A binder for this site on an archaeal HEPN domain-containing protein faces a mixed chemical problem. Two neighboring tyrosines lie among charged side chains, amides and exposed backbone, and any polar group that the binder covers must be compensated for the water it loses.

Target sequence: MDIEECYSKGFIRKTSIDKELMKSLVKMSESKIIAINSAKIDEITISAYVSMAYDALREILEAICIGKGYKVTSHQCIGELLKTITLNFEYVEFDRMRYIRNGINYYGKEIDLEQGKELLQKILALRVKIKERELKN

Starting minibinder, 66 residues: MSARARRRAELAEQIERFLRERLGIDDIDFLDDPEPFLAFLRERARRATDPDDAAWFRERVRNVLR

The predicted pose of the binder on its target:
Amino acid sequence: MDIEECYSKGFIRKTSIDKELMKSLVKMSESKIIAINSAKIDEITISAYVSMAYDALREILEAICIGKGYKVTSHQCIGELLKTITLNFEYVEFDRMRYIRNGINYYGKEIDLEQGKELLQKILALRVKIKERELKN
Amino acid sequence: MSARARRRAELAEQIERFLRERLGIDDIDFLDDPEPFLAFLRERARRATDPDDAAWFRERVRNVLR
């Protein structure tokens, strides 16, 4: 789905800047990081924590969109919007992470433990990089 | 691949087919109305004879509603 379709379907809307929602999203993201950092990661739990890490990243991305005056309700359209309105957004990495997370959540796909650990670390690193780049104090 | 893993792959294929053939989408994030998908998942959970399959479909419902 391209950016024009995202707008026409109502997945992207221009809004006033809601700083309280931005703070809430960042807090929700940080809470997930705390949970992941204290987790026992094994072949049983890896898929759940990959999904949680993705959600923590998505919350940062949504906060960035709100700070730029956009409310976005589709995960795919978050990527399309950020690709359009920011320089050098990591669209390909994000889109792959989104695809894998959908496989886990909606198709019950399992992820290999070692591949899952590697992906988990990539998601966490991307979240930090984008947060520092886009959400300065 | 275990028998459970094979069964889960078969169930996932049912979902992929439903989305593509009945809803015309190949990515769940293109879904603008979740109700037909929820109805499909709930019906599969109700009709499943294996309790593990029913629980699996109910987990999918929970993830859609999240």

All structures and binding effects here are computed rather than measured. Each mutant is made from the best design so far, called the template, and a swap is carried forward only if it improves on that template.

The first mutant modeled is D29S, and it appears to impair binding severely. In the binder's loop, Asp29 forms a salt bridge with target Arg98, hydrogen-bonds to Asn102 and the Ser74 backbone, and rests against His75. The mutant cannot be placed reliably, but a short, neutral serine probably cannot serve all these partners.

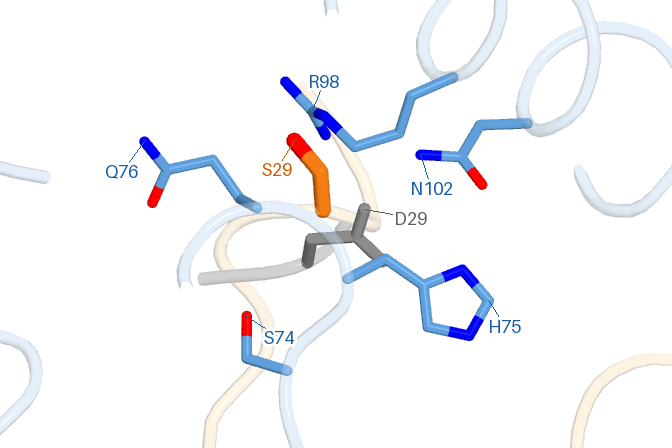
D29S is overlaid on the template's pose near target Ser74, His75, Arg98 and Asn102, with the old side chain gray, the new one orange and target residues blue. Only one of the repeated predictions is pictured each time, with dashes for its possible hydrogen bonds; the description keeps to bonds found in a majority of the models.

R66D, compared with the template, is predicted to reduce affinity. The binder's terminal Arg66 lies near target Arg101, so reversing its charge might seem helpful. The old contact does not explain the loss, and the mutant yields no dependable structure to inspect.

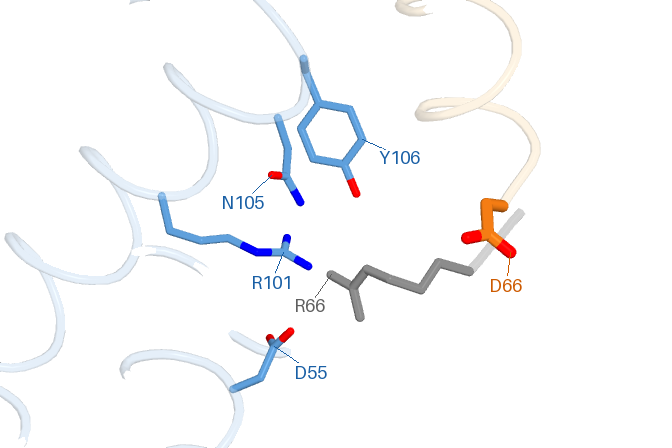
R66D is shown with target Asp55, Arg101, Asn105 and Tyr106.

N63E renders the binder far less potent in the model. Asn63, in helix 3, hydrogen-bonds to the backbone of target Asn105 and lies against Asn105 and Tyr106. The mutant's placement is uncertain, but glutamate is longer, charged and unable to donate a hydrogen bond, all plausible liabilities here.

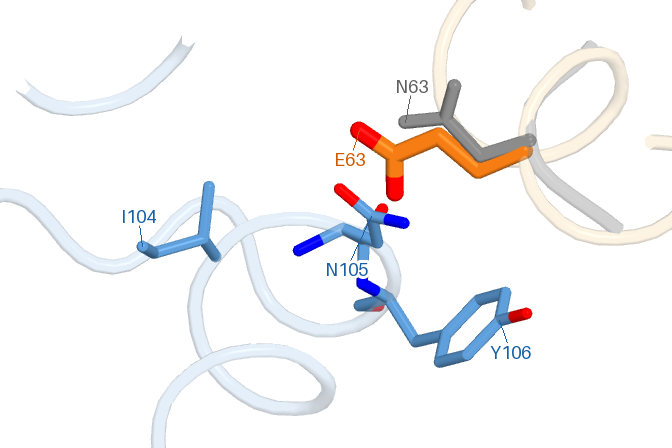
N63E is overlaid on the template's pose beside target Ile104, Asn105 and Tyr106.

Here R60V lowers predicted binding. Arg60, also in helix 3, hydrogen-bonds to the target's Asn105 backbone and leans on Tyr106. Valine has neither the reach nor a polar tip, a likely cause, although its own contacts cannot be assigned.

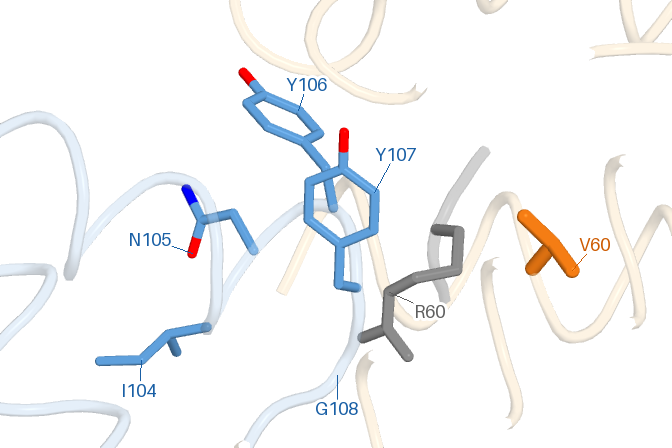
R60V is overlaid on the template's pose beside target Ile104 through Gly108.

The swap modeled next is L19M, and it appears to leave binding about the same. Leu19, in helix 1, sits against target Tyr107, whereas methionine only grazes the ring. This template seems to tolerate a looser contact, and leucine stays.

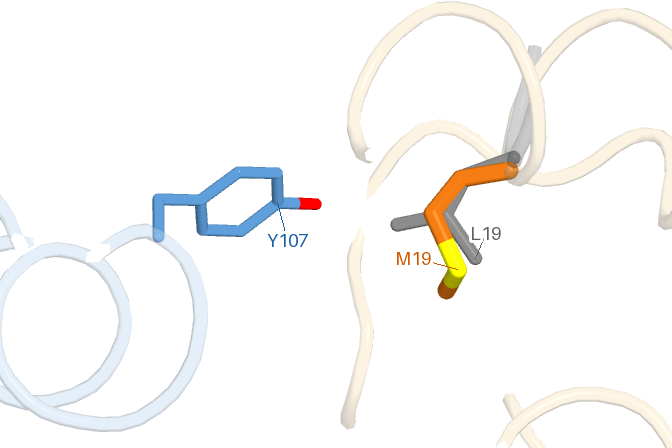
L19M is shown with target Tyr107.

F30S is predicted to enhance affinity over the template. The binder's loop residue Phe30 lies against target Met1 and Gln76, and serine replaces those contacts with a hydrogen bond to Gln76. A hydroxyl may suit that amide better than a bulky ring does. Binder Arg66 also ceases to sit near target Arg101. This mutant becomes the template.

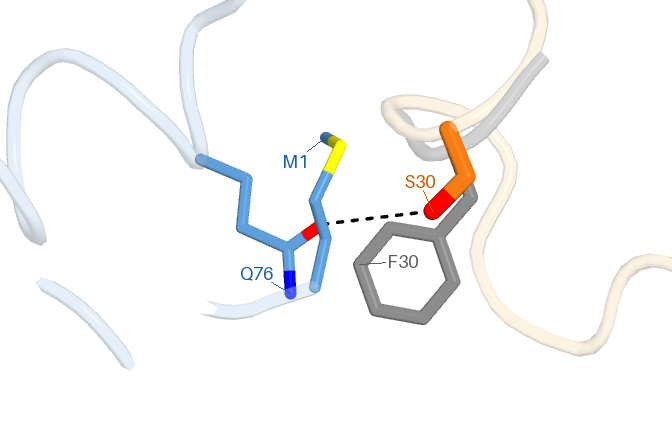
F30S is shown with target Met1 and Gln76.

W56F renders the binder more potent, by prediction. In helix 3, Trp56 touches target Tyr107 and Gly108, while phenylalanine in this model touches only Gly108. Meanwhile binder Arg8 gains a hydrogen bond to the Gly108 backbone and contact with target Glu110, and binder Glu16 pairs with target Lys109. The smaller ring may let helix 1 settle closer. The swap is kept.

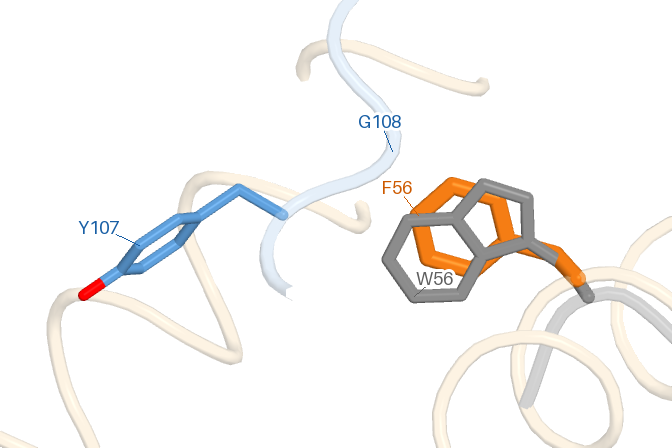
W56F is shown with target Tyr107 and Gly108.

Here L19A keeps computed binding roughly steady. Alanine still meets target Tyr107, and changes elsewhere may cancel out. Binder Ala12 shifts from Tyr107 to Lys109, and binder Asp32 and Phe37 pick up target Lys9 and Tyr106, respectively. In exchange, binder Arg4 loses a salt bridge to Glu110 and Arg8 its bond to Gly108. The template retains leucine.

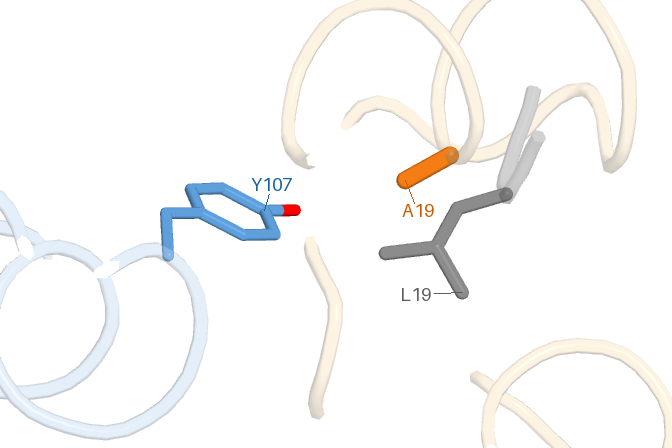
L19A is shown with target Tyr107.

What is modeled in this case is R8H, and it appears to impair binding. From helix 1, Arg8 reaches both the backbone of target Gly108 and the carboxylate of Glu110. Histidine manages only a hydrogen bond to Glu110, and binder Arg4 loses its salt bridge too. Length and positive charge probably both matter.

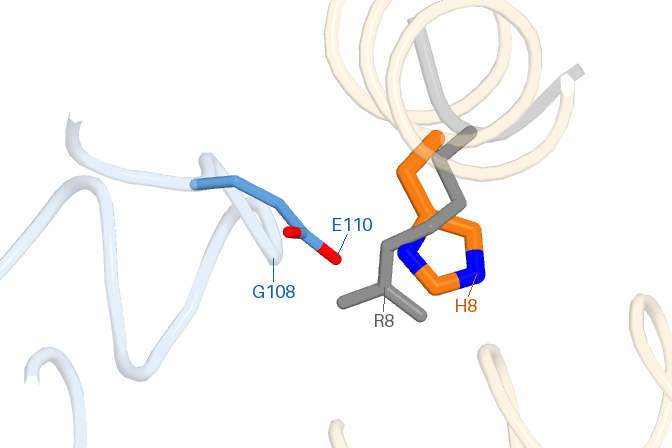
R8H is shown with target Gly108 and Glu110.

I28L, compared with the template, is predicted to reduce affinity sharply. In the binder's loop, Ile28 fits against target Asn102 and Tyr106, whereas leucine meets Tyr106 and Tyr107. Because the two side chains are isomers, the loss suggests that shape matters, with isoleucine's branch near the backbone better suited to the space beside Asn102.

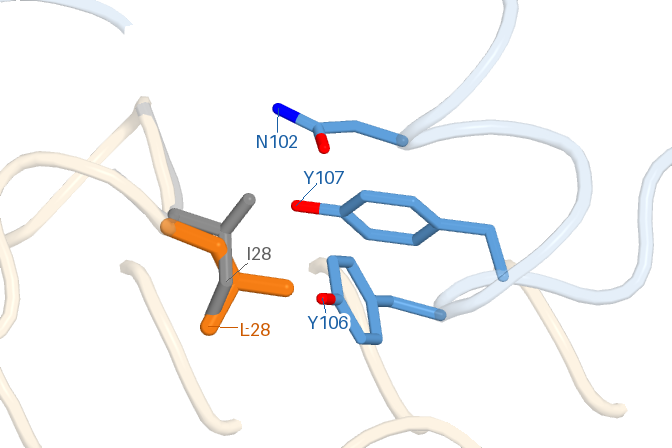
I28L is shown with target Asn102, Tyr106 and Tyr107.

E16R makes the modeled binder more potent. Both side chains extend from helix 1 to lie against target Tyr107, but arginine gives up the salt bridge to Lys109, and binder Arg60 loses touch with Tyr107 and Gly108. These contacts do not account for the gain. Arg16 joins the template.

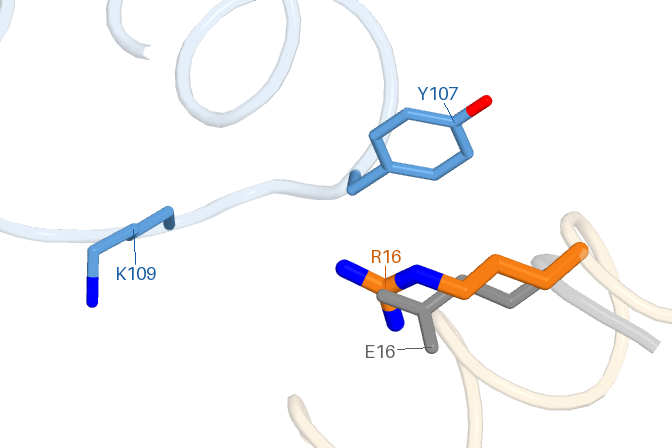
E16R is shown with target Tyr107 and Lys109.

Here R16D leaves predicted binding about level, although aspartate only brushes target Tyr107, where arginine rests on it. Since an acid does about as well, positive charge alone is unlikely to explain arginine's advantage over glutamate. Arg16 stays.

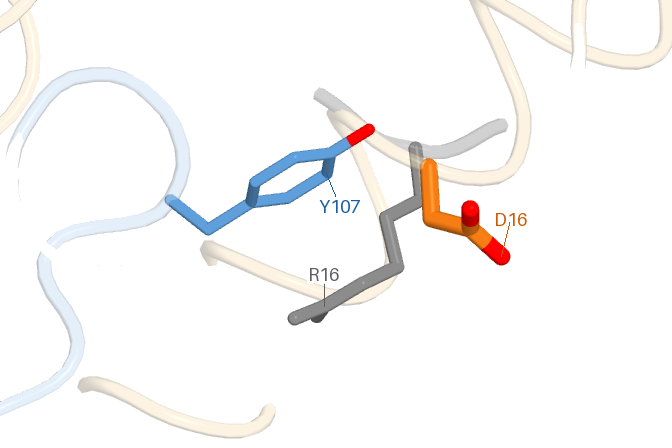
R16D is shown with target Tyr107.

L19A is modeled again, now with Arg16 present, and it appears to impair binding severely. Alanine still touches target Tyr107, and binder Phe37 and Arg60 gain tyrosine contacts. However, binder Arg8 loses its bond to Gly108 and its close fit against Glu110, while Asp29 loses its bond to target Ser74. The two templates differ only at position 16, so the cost of shrinking Leu19 seems to depend on this helical neighbor.

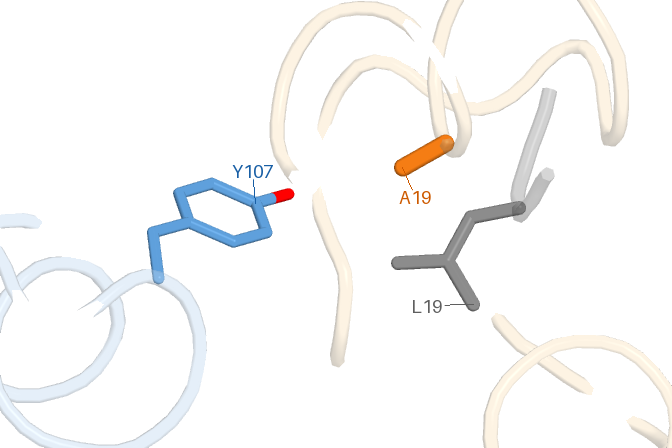
L19A, in the Arg16 template, is shown with target Tyr107.

R60Y is predicted to reduce affinity greatly relative to the template. It removes the arginine that bonds to the target's Asn105 backbone and lies along Asn105 and Tyr106, and no trustworthy bound arrangement emerges. Together with the valine mutant, this suggests a need for a long, flexible hydrogen-bond donor.

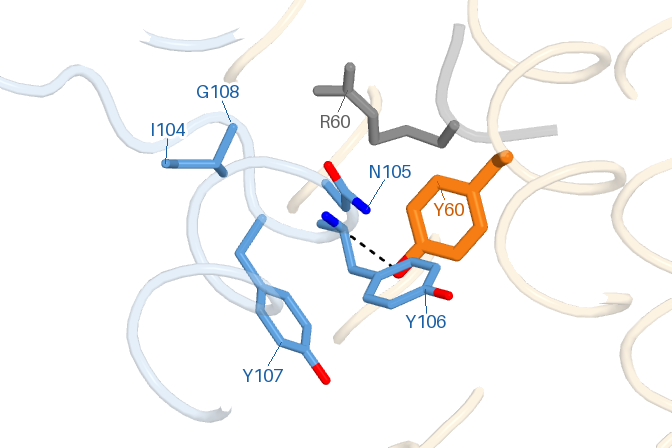
R60Y is shown with target Ile104 through Gly108.

N63D renders the binder much less potent in the calculation. Aspartate has nearly the shape of asparagine and still touches target Asn105, but the backbone hydrogen bond disappears, and a new contact between binder Arg60 and target Tyr107 does not compensate. As with glutamate, the likely fault is a carboxylate where the backbone needs a donor.

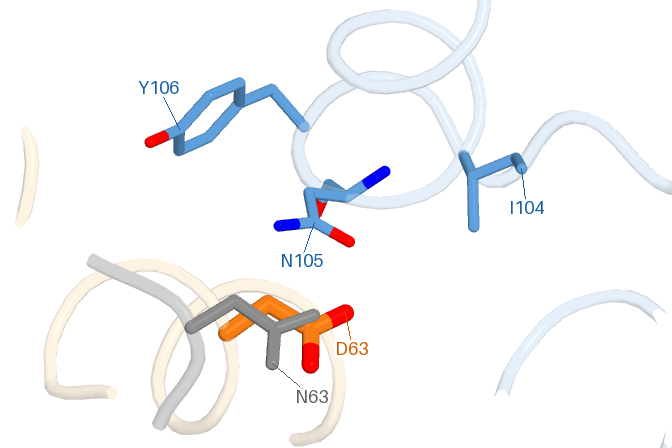
N63D is shown with target Ile104, Asn105 and Tyr106.

Here R16H holds expected binding about steady. Histidine rests against target Tyr107 as arginine does, consistent with a position that accepts varied side chains. The template is unchanged.

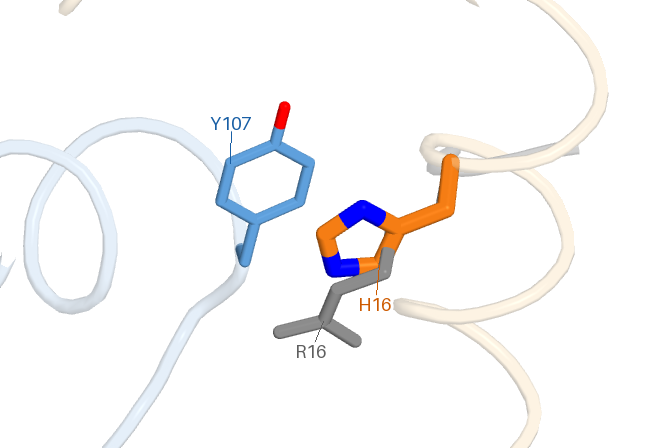
R16H is shown with target Tyr107.

The swap modeled in this case is I15V, and it appears to leave binding essentially unaffected. Valine preserves the contact that Ile15 makes from helix 1 to target Tyr107, so the extra carbon seems dispensable. With no gain, isoleucine remains.

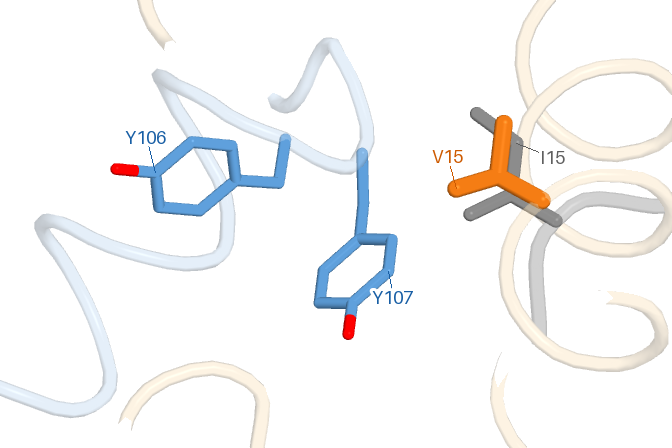
I15V is shown with target Tyr106 and Tyr107.

The best design overall is F30S+W56F+E16R. It is predicted to bind far better than the starting minibinder, and its interface is modeled with confidence.

Final sequence: MSARARRRAELAEQIRRFLRERLGIDDIDSLDDPEPFLAFLRERARRATDPDDAAFFRERVRNVLR

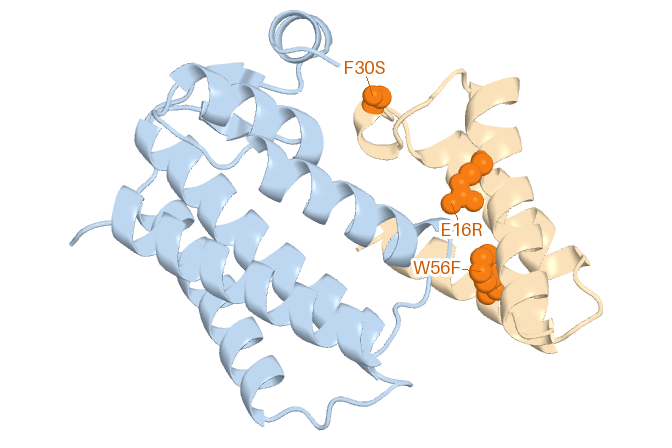
The whole final complex is shown with the target pale blue, the binder pale orange and the side chains of F30S+W56F+E16R as orange spheres.

The predictions favor a binder that surrounds target Tyr106 and Tyr107 with nonpolar contacts and anchors itself with well-matched polar groups. In the binder's loop, they favor aspartate at 29, facing target Arg98 and Asn102, and isoleucine at 28. Serine is preferred to phenylalanine at 30, although its hydrogen bond is absent from the final model. Helix 3 does best with the donors Arg60 and Asn63 toward the target's Asn105 backbone, and with phenylalanine rather than tryptophan at 56. Helix 1 benefits from Arg8 reaching target Gly108 and Glu110.

The binder positions facing Tyr107 are more forgiving in the models: 15 accepts valine, and 16 accepts arginine, histidine or aspartate, though glutamate does less well. Leucine is the safer choice at 19, where tolerance of alanine depends on context. The predictions argue against acids at 63 or 66, against removing the polar anchors, and against assuming that a swap between similar side chains is harmless.